# Fitting a nanobody to the helical surface of ribosomal protein bS20

The surface this nanobody covers is made of two helical stretches and the loop between them. One stretch presents threonines and basic side chains, while the loop and the other stretch mix acidic residues with leucines. The target is bS20, a protein of the bacterial small ribosomal subunit.

Target sequence: MPRHESAKKRMRQNEKRQKRNKSQKSRVRTKIKTLRSLDDKEEAEELLNDVKGDLDRLAAKGIIHENKAANRKSKLEKHVDALE

Starting nanobody (VHH) sequence: EVQLVESGGGLVQPGGSLRLSCAASGFPFEMRAMSWVRQAPGKGLEWIGRINFRGGTPYNPSLKSLVTISRDNSKNTLYLQMNSLRAEDTATYYCARGVDLQGGELHTKGAYWGQGTTVTVSS

All structures and binding outcomes here are computed predictions, with no experiments behind them. Residues are numbered sequentially along each chain, not by an antibody scheme.

In the starting model, all three of the nanobody's binding loops meet the target. CDR1 stretches from the target's Thr30, Lys31 and Thr34 across to Leu38 and Glu43. CDR2 follows the region from Asp40 to Asp50, and CDR3 sits beside Asp40 and Glu42. Each variant is made from the running best and compared with it.

## 1. R32Q

According to the prediction, the R32Q variant binds the target worse than the running best, here the starting design. Arg32 in CDR1 rests against the target's Leu38 and forms a salt bridge with Glu43. Glutamine is shorter and uncharged, so losing that bridge is a plausible cause, but the variant has no reliable pose to inspect. Arg32 stays.

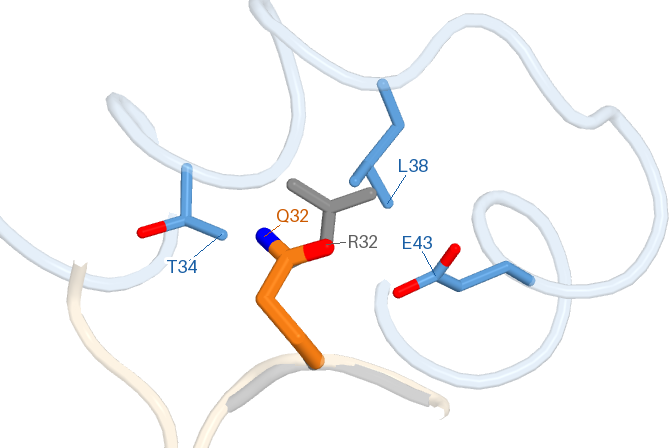
R32Q laid onto the earlier design's pose, with the old side chain in gray, the new one in orange, and target residues Thr34, Leu38 and Glu43 in blue. In every panel, a dashed line is a polar contact in that particular model; the text counts only contacts that most of the models share.

## 2. Q102K

The Q102K substitution enhances predicted affinity for the target. Gln102 in CDR3 makes a hydrogen bond to Asp40 in the target's loop, and lysine turns this into a salt bridge. The binder's Arg50 gives up its own bridge to Asp40, but extra positive charge beside this acidic patch appears to be worth the trade. Q102K is carried forward.

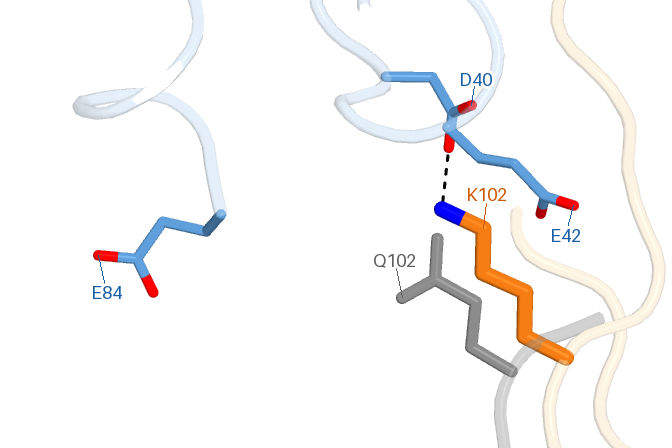
Q102K with target residues Asp40, Glu42 and Glu84.

## 3. M31Q

The computed affinity of the M31Q variant, set against the running best, comes out behind. Met31 in CDR1 lies across the target's Thr30, Lys31 and Thr34. Glutamine still touches Lys31 and Thr34 and adds a hydrogen bond to Thr34, but loses Thr30. Covering this helix face seems to matter more than adding a polar bond, and Met31 is retained.

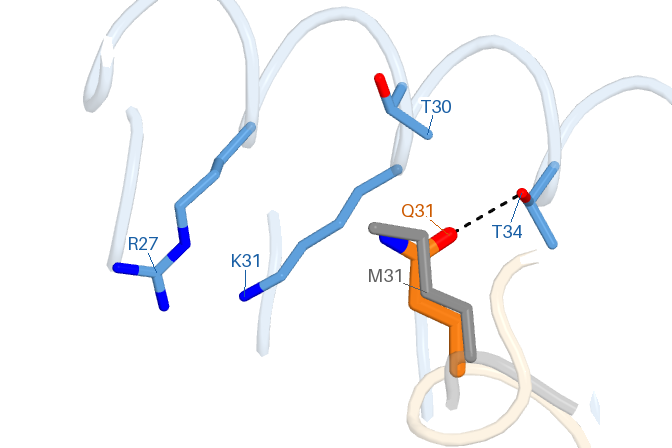
M31Q beside the target's Arg27, Thr30, Lys31 and Thr34.

## 4. F53H and P58R

The variant combining F53H and P58R is predicted to bind far better than the running best. Both positions are in CDR2. His53 preserves phenylalanine's packing against the target's Glu46, Leu47 and Asp50, and its polar ring adds a hydrogen bond to Asp50. Pro58 has no lasting contact with the target, whereas Arg58 reaches Glu42 to form a salt bridge.

Both changes make chemical sense on an acidic helix, but their contributions cannot be separated. The pair joins Q102K in the running best.

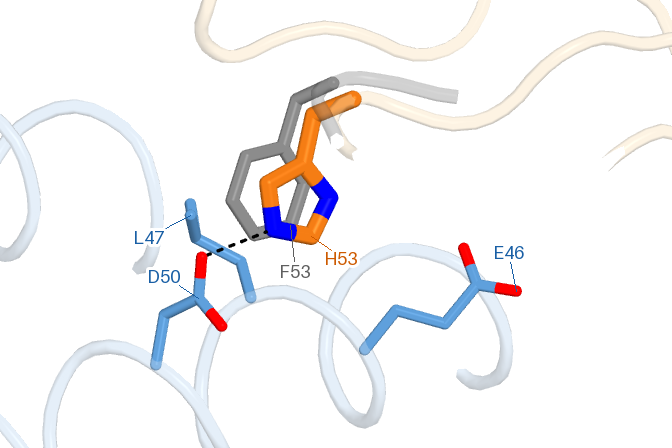
F53H with target residues Glu46, Leu47 and Asp50.

## 5. N52P

The N52P substitution sharply reduces modelled affinity. Asn52 in CDR2 sits against the target's Glu46, which proline only grazes. The effects spread: the binder's Arg50 loses its bridge to Glu42, His53 loses its packing against Glu46, and Arg54 comes close to the target's like-charged Arg57. An unfavorable approach between the binder's Asp100 and the target's Asp40 disappears, evidently without compensating. Proline's constrained backbone may distort the loop, and the edit is dropped.

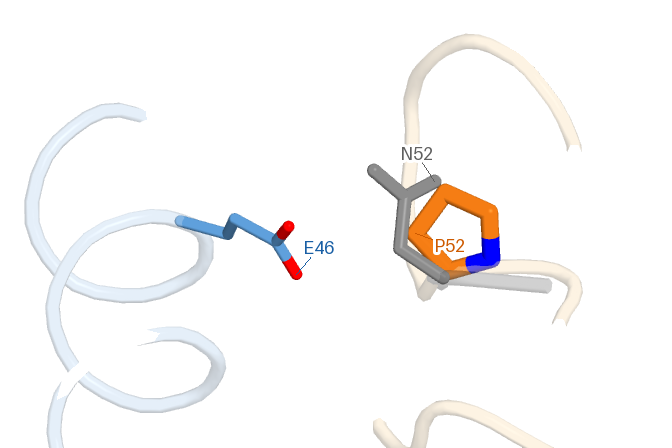
N52P next to the target's Glu46.

## 6. R32Y

Set against the running best, the predicted affinity of the R32Y variant falls far behind. Tyrosine could in principle pack against the target's Leu38, but it has no positive charge to replace arginine's pairing with Glu43. The modelled placement is too uncertain to confirm that explanation. The binder keeps Arg32.

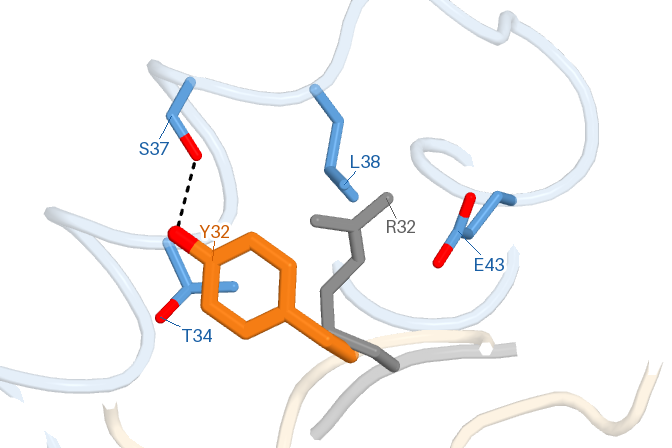
R32Y with the target's Thr34, Ser37, Leu38 and Glu43.

## 7. R50K

According to the prediction, the R50K variant binds about as well as the running best. In that design, Arg50 in CDR2 forms salt bridges with the target's Glu42 and Glu46. Lysine holds only the bridge to Glu42, suggesting that a positive charge here can serve without also reaching Glu46. With no clear gain, Arg50 remains.

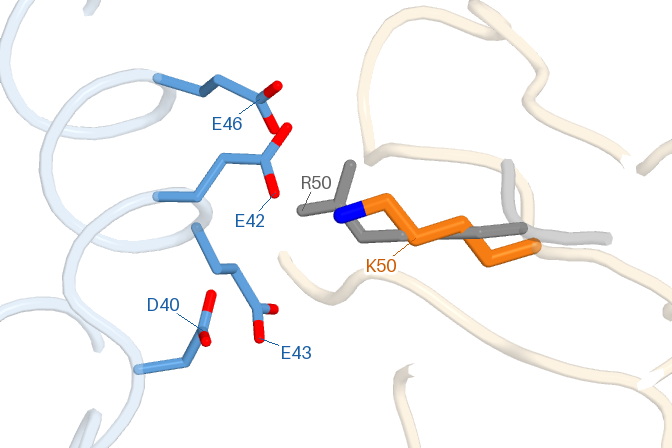
R50K among target residues Asp40, Glu42, Glu43 and Glu46.

## 8. N52R and R54K

Together, the N52R and R54K substitutions reduce predicted affinity. Locally, both CDR2 edits look reasonable. Arg52 keeps asparagine's packing against the target's Glu46 and adds a salt bridge, while Lys54 lies against Asp50 and preserves the bridge there. However, the binder's Arg50 and Arg58 both lose their bridges to Glu42, which may cost more than the new contacts supply. Neither edit is kept.

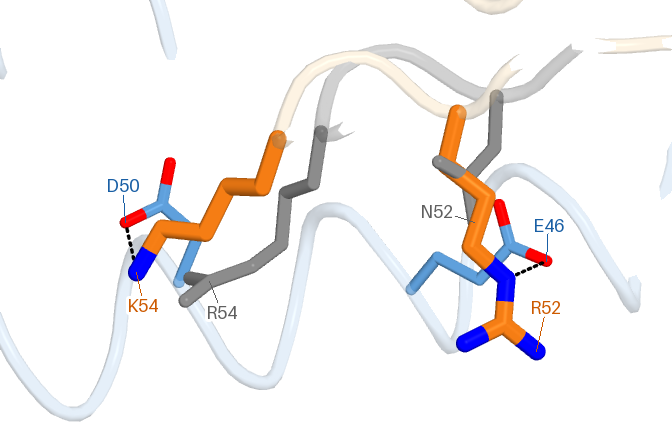
N52R and R54K with the target's Glu46 and Asp50.

## 9. R32D and N52V

The computed affinity of the variant carrying R32D and N52V comes out far behind the running best. Aspartate puts a negative charge where the binder's Arg32 pairs with the target's Glu43, and valine replaces the polar Asn52 beside the target's Glu46. Either could hurt. With both changed and no dependable pose, the loss cannot be divided between them, and both are set aside.

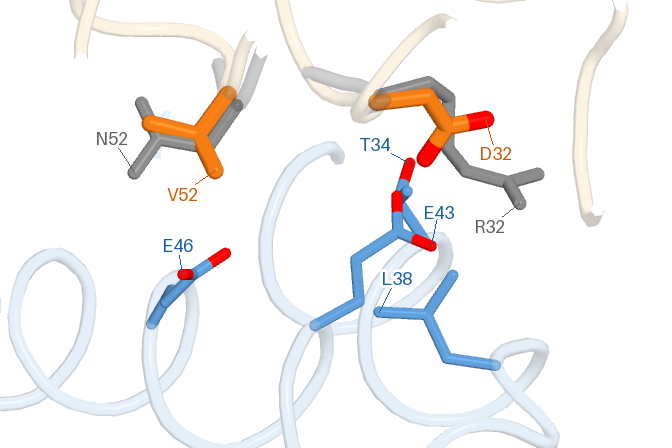
R32D and N52V laid onto the earlier design's pose, with target residues Thr34, Leu38, Glu43 and Glu46.

## 10. K102F

The K102F substitution greatly reduces expected affinity. Lys102 in CDR3 forms a salt bridge with the target's Asp40, while phenylalanine makes almost no contact with it. Taken with the glutamine comparison, this suggests that the acidic loop rewards a polar partner, preferably a positive one. Lys102 stays.

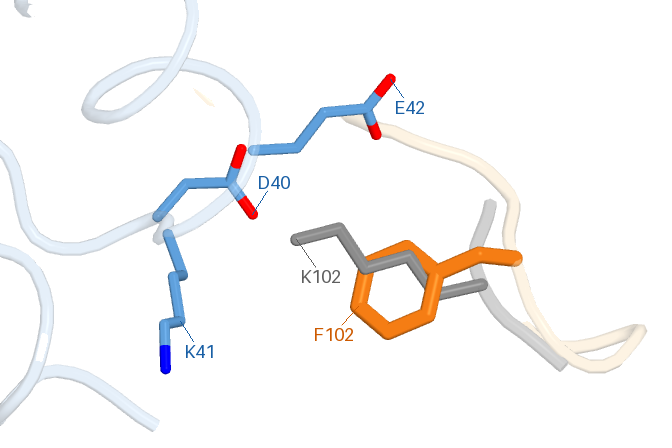
K102F beside target residues Asp40, Lys41 and Glu42.

## 11. R54K

The R54K variant is predicted to bind much like the running best. Arg54 in CDR2 forms a salt bridge with the target's Asp50. Here lysine simply rests against that residue, so the bridge appears dispensable. Because this edit is neutral alone, the loss in variant 8 probably comes from N52R or from the combination. Arg54 is retained.

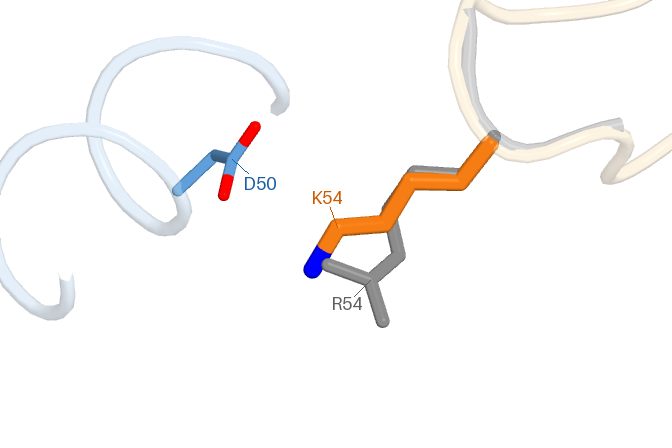
R54K next to the target's Asp50.

## 12. R32E

In modelled affinity, the R32E variant trails the running best by a wide margin. Glutamate replaces the CDR1 arginine that touches the target's Leu38 and pairs with Glu43. Reversing the charge would be expected to turn attraction into repulsion, although no trustworthy pose is available to show it. The edit is discarded.

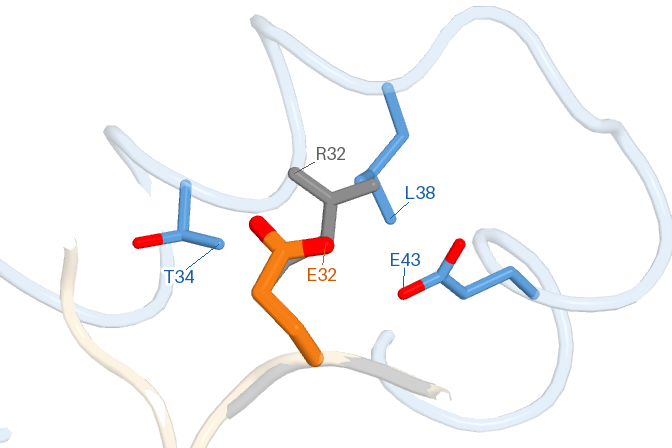
R32E laid onto the earlier design's pose, near the target's Thr34, Leu38 and Glu43.

## 13. H53R

According to the prediction, the H53R variant binds far worse than the running best. His53 in CDR2 fits against the target's Glu46, Leu47 and Asp50 and makes a hydrogen bond to Asp50. Arginine's charge might seem ideal among these acids, yet the variant cannot be placed with confidence. A long, flexible side chain may be a poor substitute for a compact ring, and His53 stays.

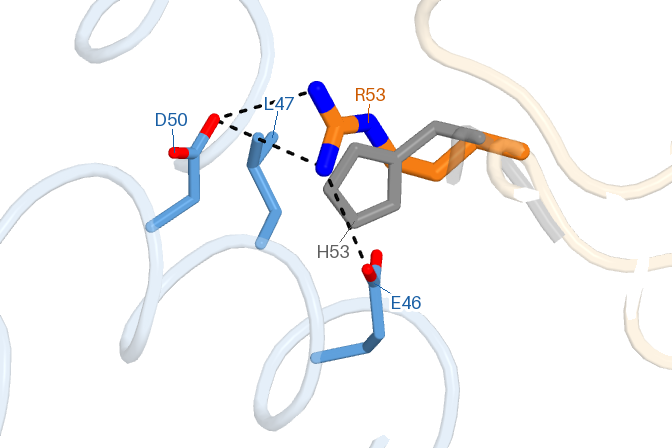
H53R with target residues Glu46, Leu47 and Asp50.

## 14. R54F

The R54F substitution is roughly neutral with respect to predicted affinity. Phenylalanine gives up arginine's salt bridge to the target's Asp50 and leans against that residue instead. Tolerance of so large a chemical change suggests that the interface depends little on charge at binder position 54. The running best is unchanged.

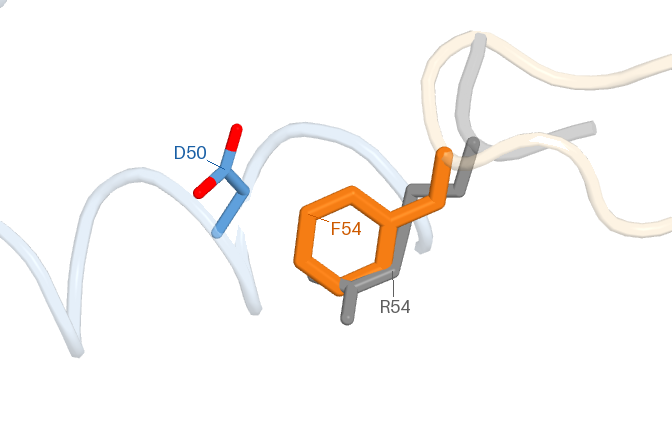
R54F beside the target's Asp50.

## 15. M31Y

The computed affinity of the M31Y variant, set against the running best, comes out ahead. In CDR1, tyrosine touches the same target residues as methionine: Thr30, Lys31 and Thr34. The contacts alone therefore do not explain the gain. A broad, rigid ring may cover the threonine methyl groups and the lysine's hydrocarbon stem more effectively. M31Y is carried forward.

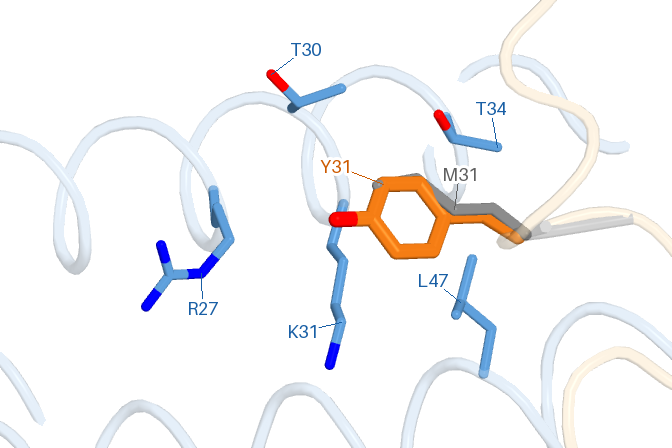
M31Y with target residues Arg27, Thr30, Lys31, Thr34 and Leu47.

## 16. R32K

The R32K variant is predicted to bind far worse than the running best. Lysine preserves the positive charge, yet like every other replacement at this CDR1 position it yields no reliable pose. Charge alone is apparently insufficient. Arginine's reach and flat guanidinium group may be what allow it to meet the target's Leu38 and Glu43 together. Arg32 remains.

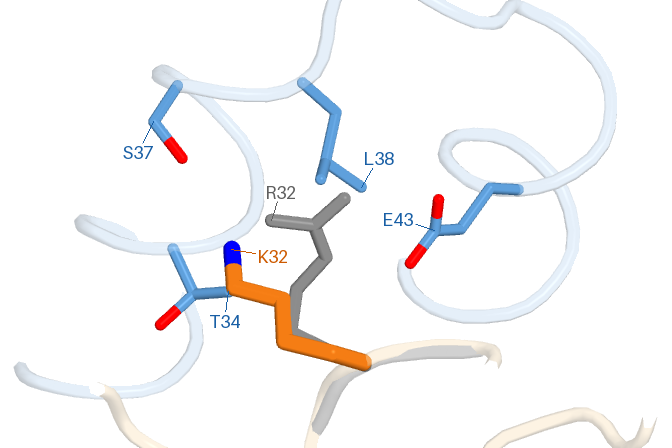
R32K laid onto the earlier design's pose, with the target's Thr34, Ser37, Leu38 and Glu43.

## 17. H53K

The H53K substitution strongly reduces predicted affinity. It removes the CDR2 ring that lies against the target's Glu46, Leu47 and Asp50, and the resulting pose is too uncertain to assign new contacts. Phenylalanine and histidine both settle here while arginine and lysine do not, which points to shape mattering more than positive charge. His53 is kept.

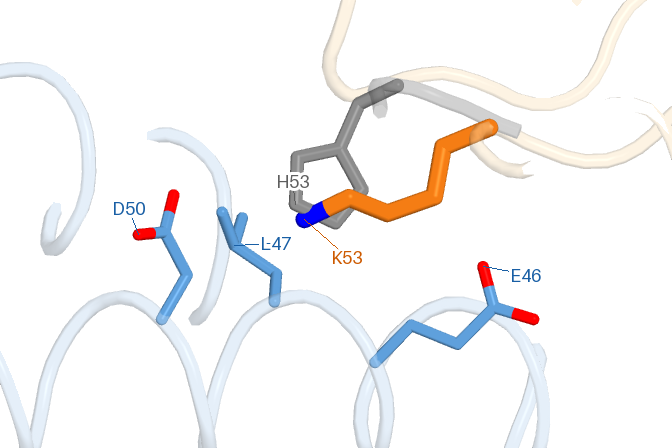
H53K beside the target's Glu46, Leu47 and Asp50.

## 18. Y31T and N52H

The modelled affinity of the variant with Y31T and N52H comes out behind the running best. The binder's Thr31 still touches the target's Lys31 and Thr34 and gains a hydrogen bond to Thr34, but loses Thr30, which the binder's Pro28 now contacts. His52 reproduces the packing and hydrogen bond that Asn52 makes with Glu46 in the running best. Nearby, the binder's Arg50 trades its bridge to Glu46 for one to Asp40.

The pattern at position 31 resembles M31Q, but either edit could be responsible. Neither is carried forward.

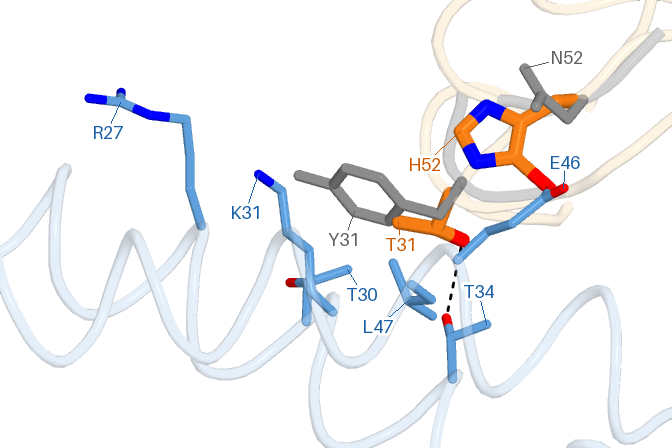
Y31T and N52H with target residues Arg27, Thr30, Lys31, Thr34, Glu46 and Leu47.

## 19. R54N

According to the prediction, the R54N variant binds about the same as the running best. Asparagine replaces arginine's packing and salt bridge at the target's Asp50 with a hydrogen bond. Basic, aromatic and neutral polar side chains all seem acceptable at this CDR2 position, and Arg54 stays.

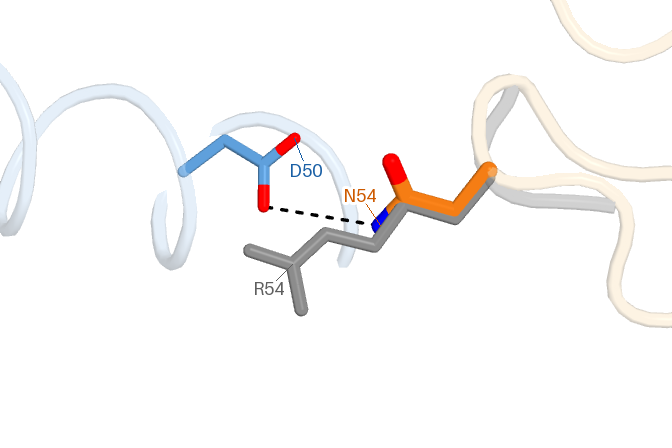
R54N with target residue Asp50.

## The best design

The overall best is variant 15, which carries M31Y, F53H, P58R and Q102K. It is predicted to bind far better than the starting design, and its interface is modelled with confidence.

Final sequence: EVQLVESGGGLVQPGGSLRLSCAASGFPFEYRAMSWVRQAPGKGLEWIGRINHRGGTRYNPSLKSLVTISRDNSKNTLYLQMNSLRAEDTATYYCARGVDLKGGELHTKGAYWGQGTTVTVSS

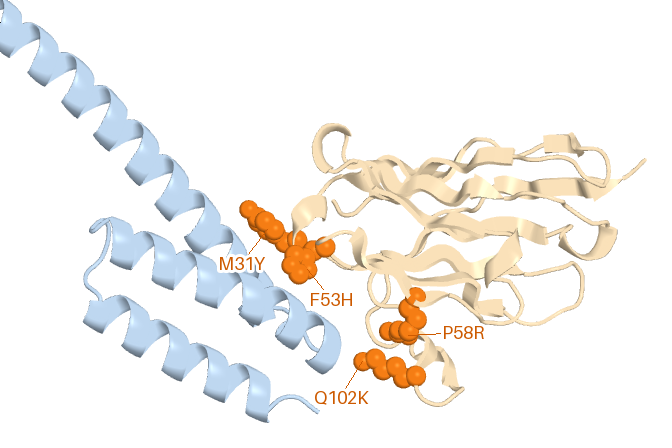
The whole final complex, with the target in pale blue, the binder in pale orange and the side chains that differ from the start as orange spheres.

## What this target wants from a binder

The predictions favor well-placed positive charge along the target's acidic loop and helix. The strictest preference is for arginine at binder position 32, against the target's Leu38 and Glu43, where the backbone of the binder's Ala33 also bonds to Glu43. Lysine is favored at 102, bridging to Asp40 and Glu42 in the final model. The binder's Arg50 and Arg58 also engage Glu42. Lysine serves about as well at 50, and the benefit of Arg58 is seen only together with His53.

Rings are favored where the binder lies against a helix: tyrosine at 31 over the target's Thr30, Lys31 and Thr34, and histidine at 53 over Glu46, Leu47 and Asp50. Asparagine remains the best-supported choice at 52, beside Glu46, while position 54 accepts varied chemistry.

The predictions argue against replacing Arg32, even with lysine, and against phenylalanine at 102, proline at 52, and polar side chains at 31 that lose touch with Thr30. They also discourage adding positive charge simply because the target is acidic: long basic side chains fare badly at 53, and arginine probably does at 52. A new salt bridge is best judged together with the neighboring contacts it displaces.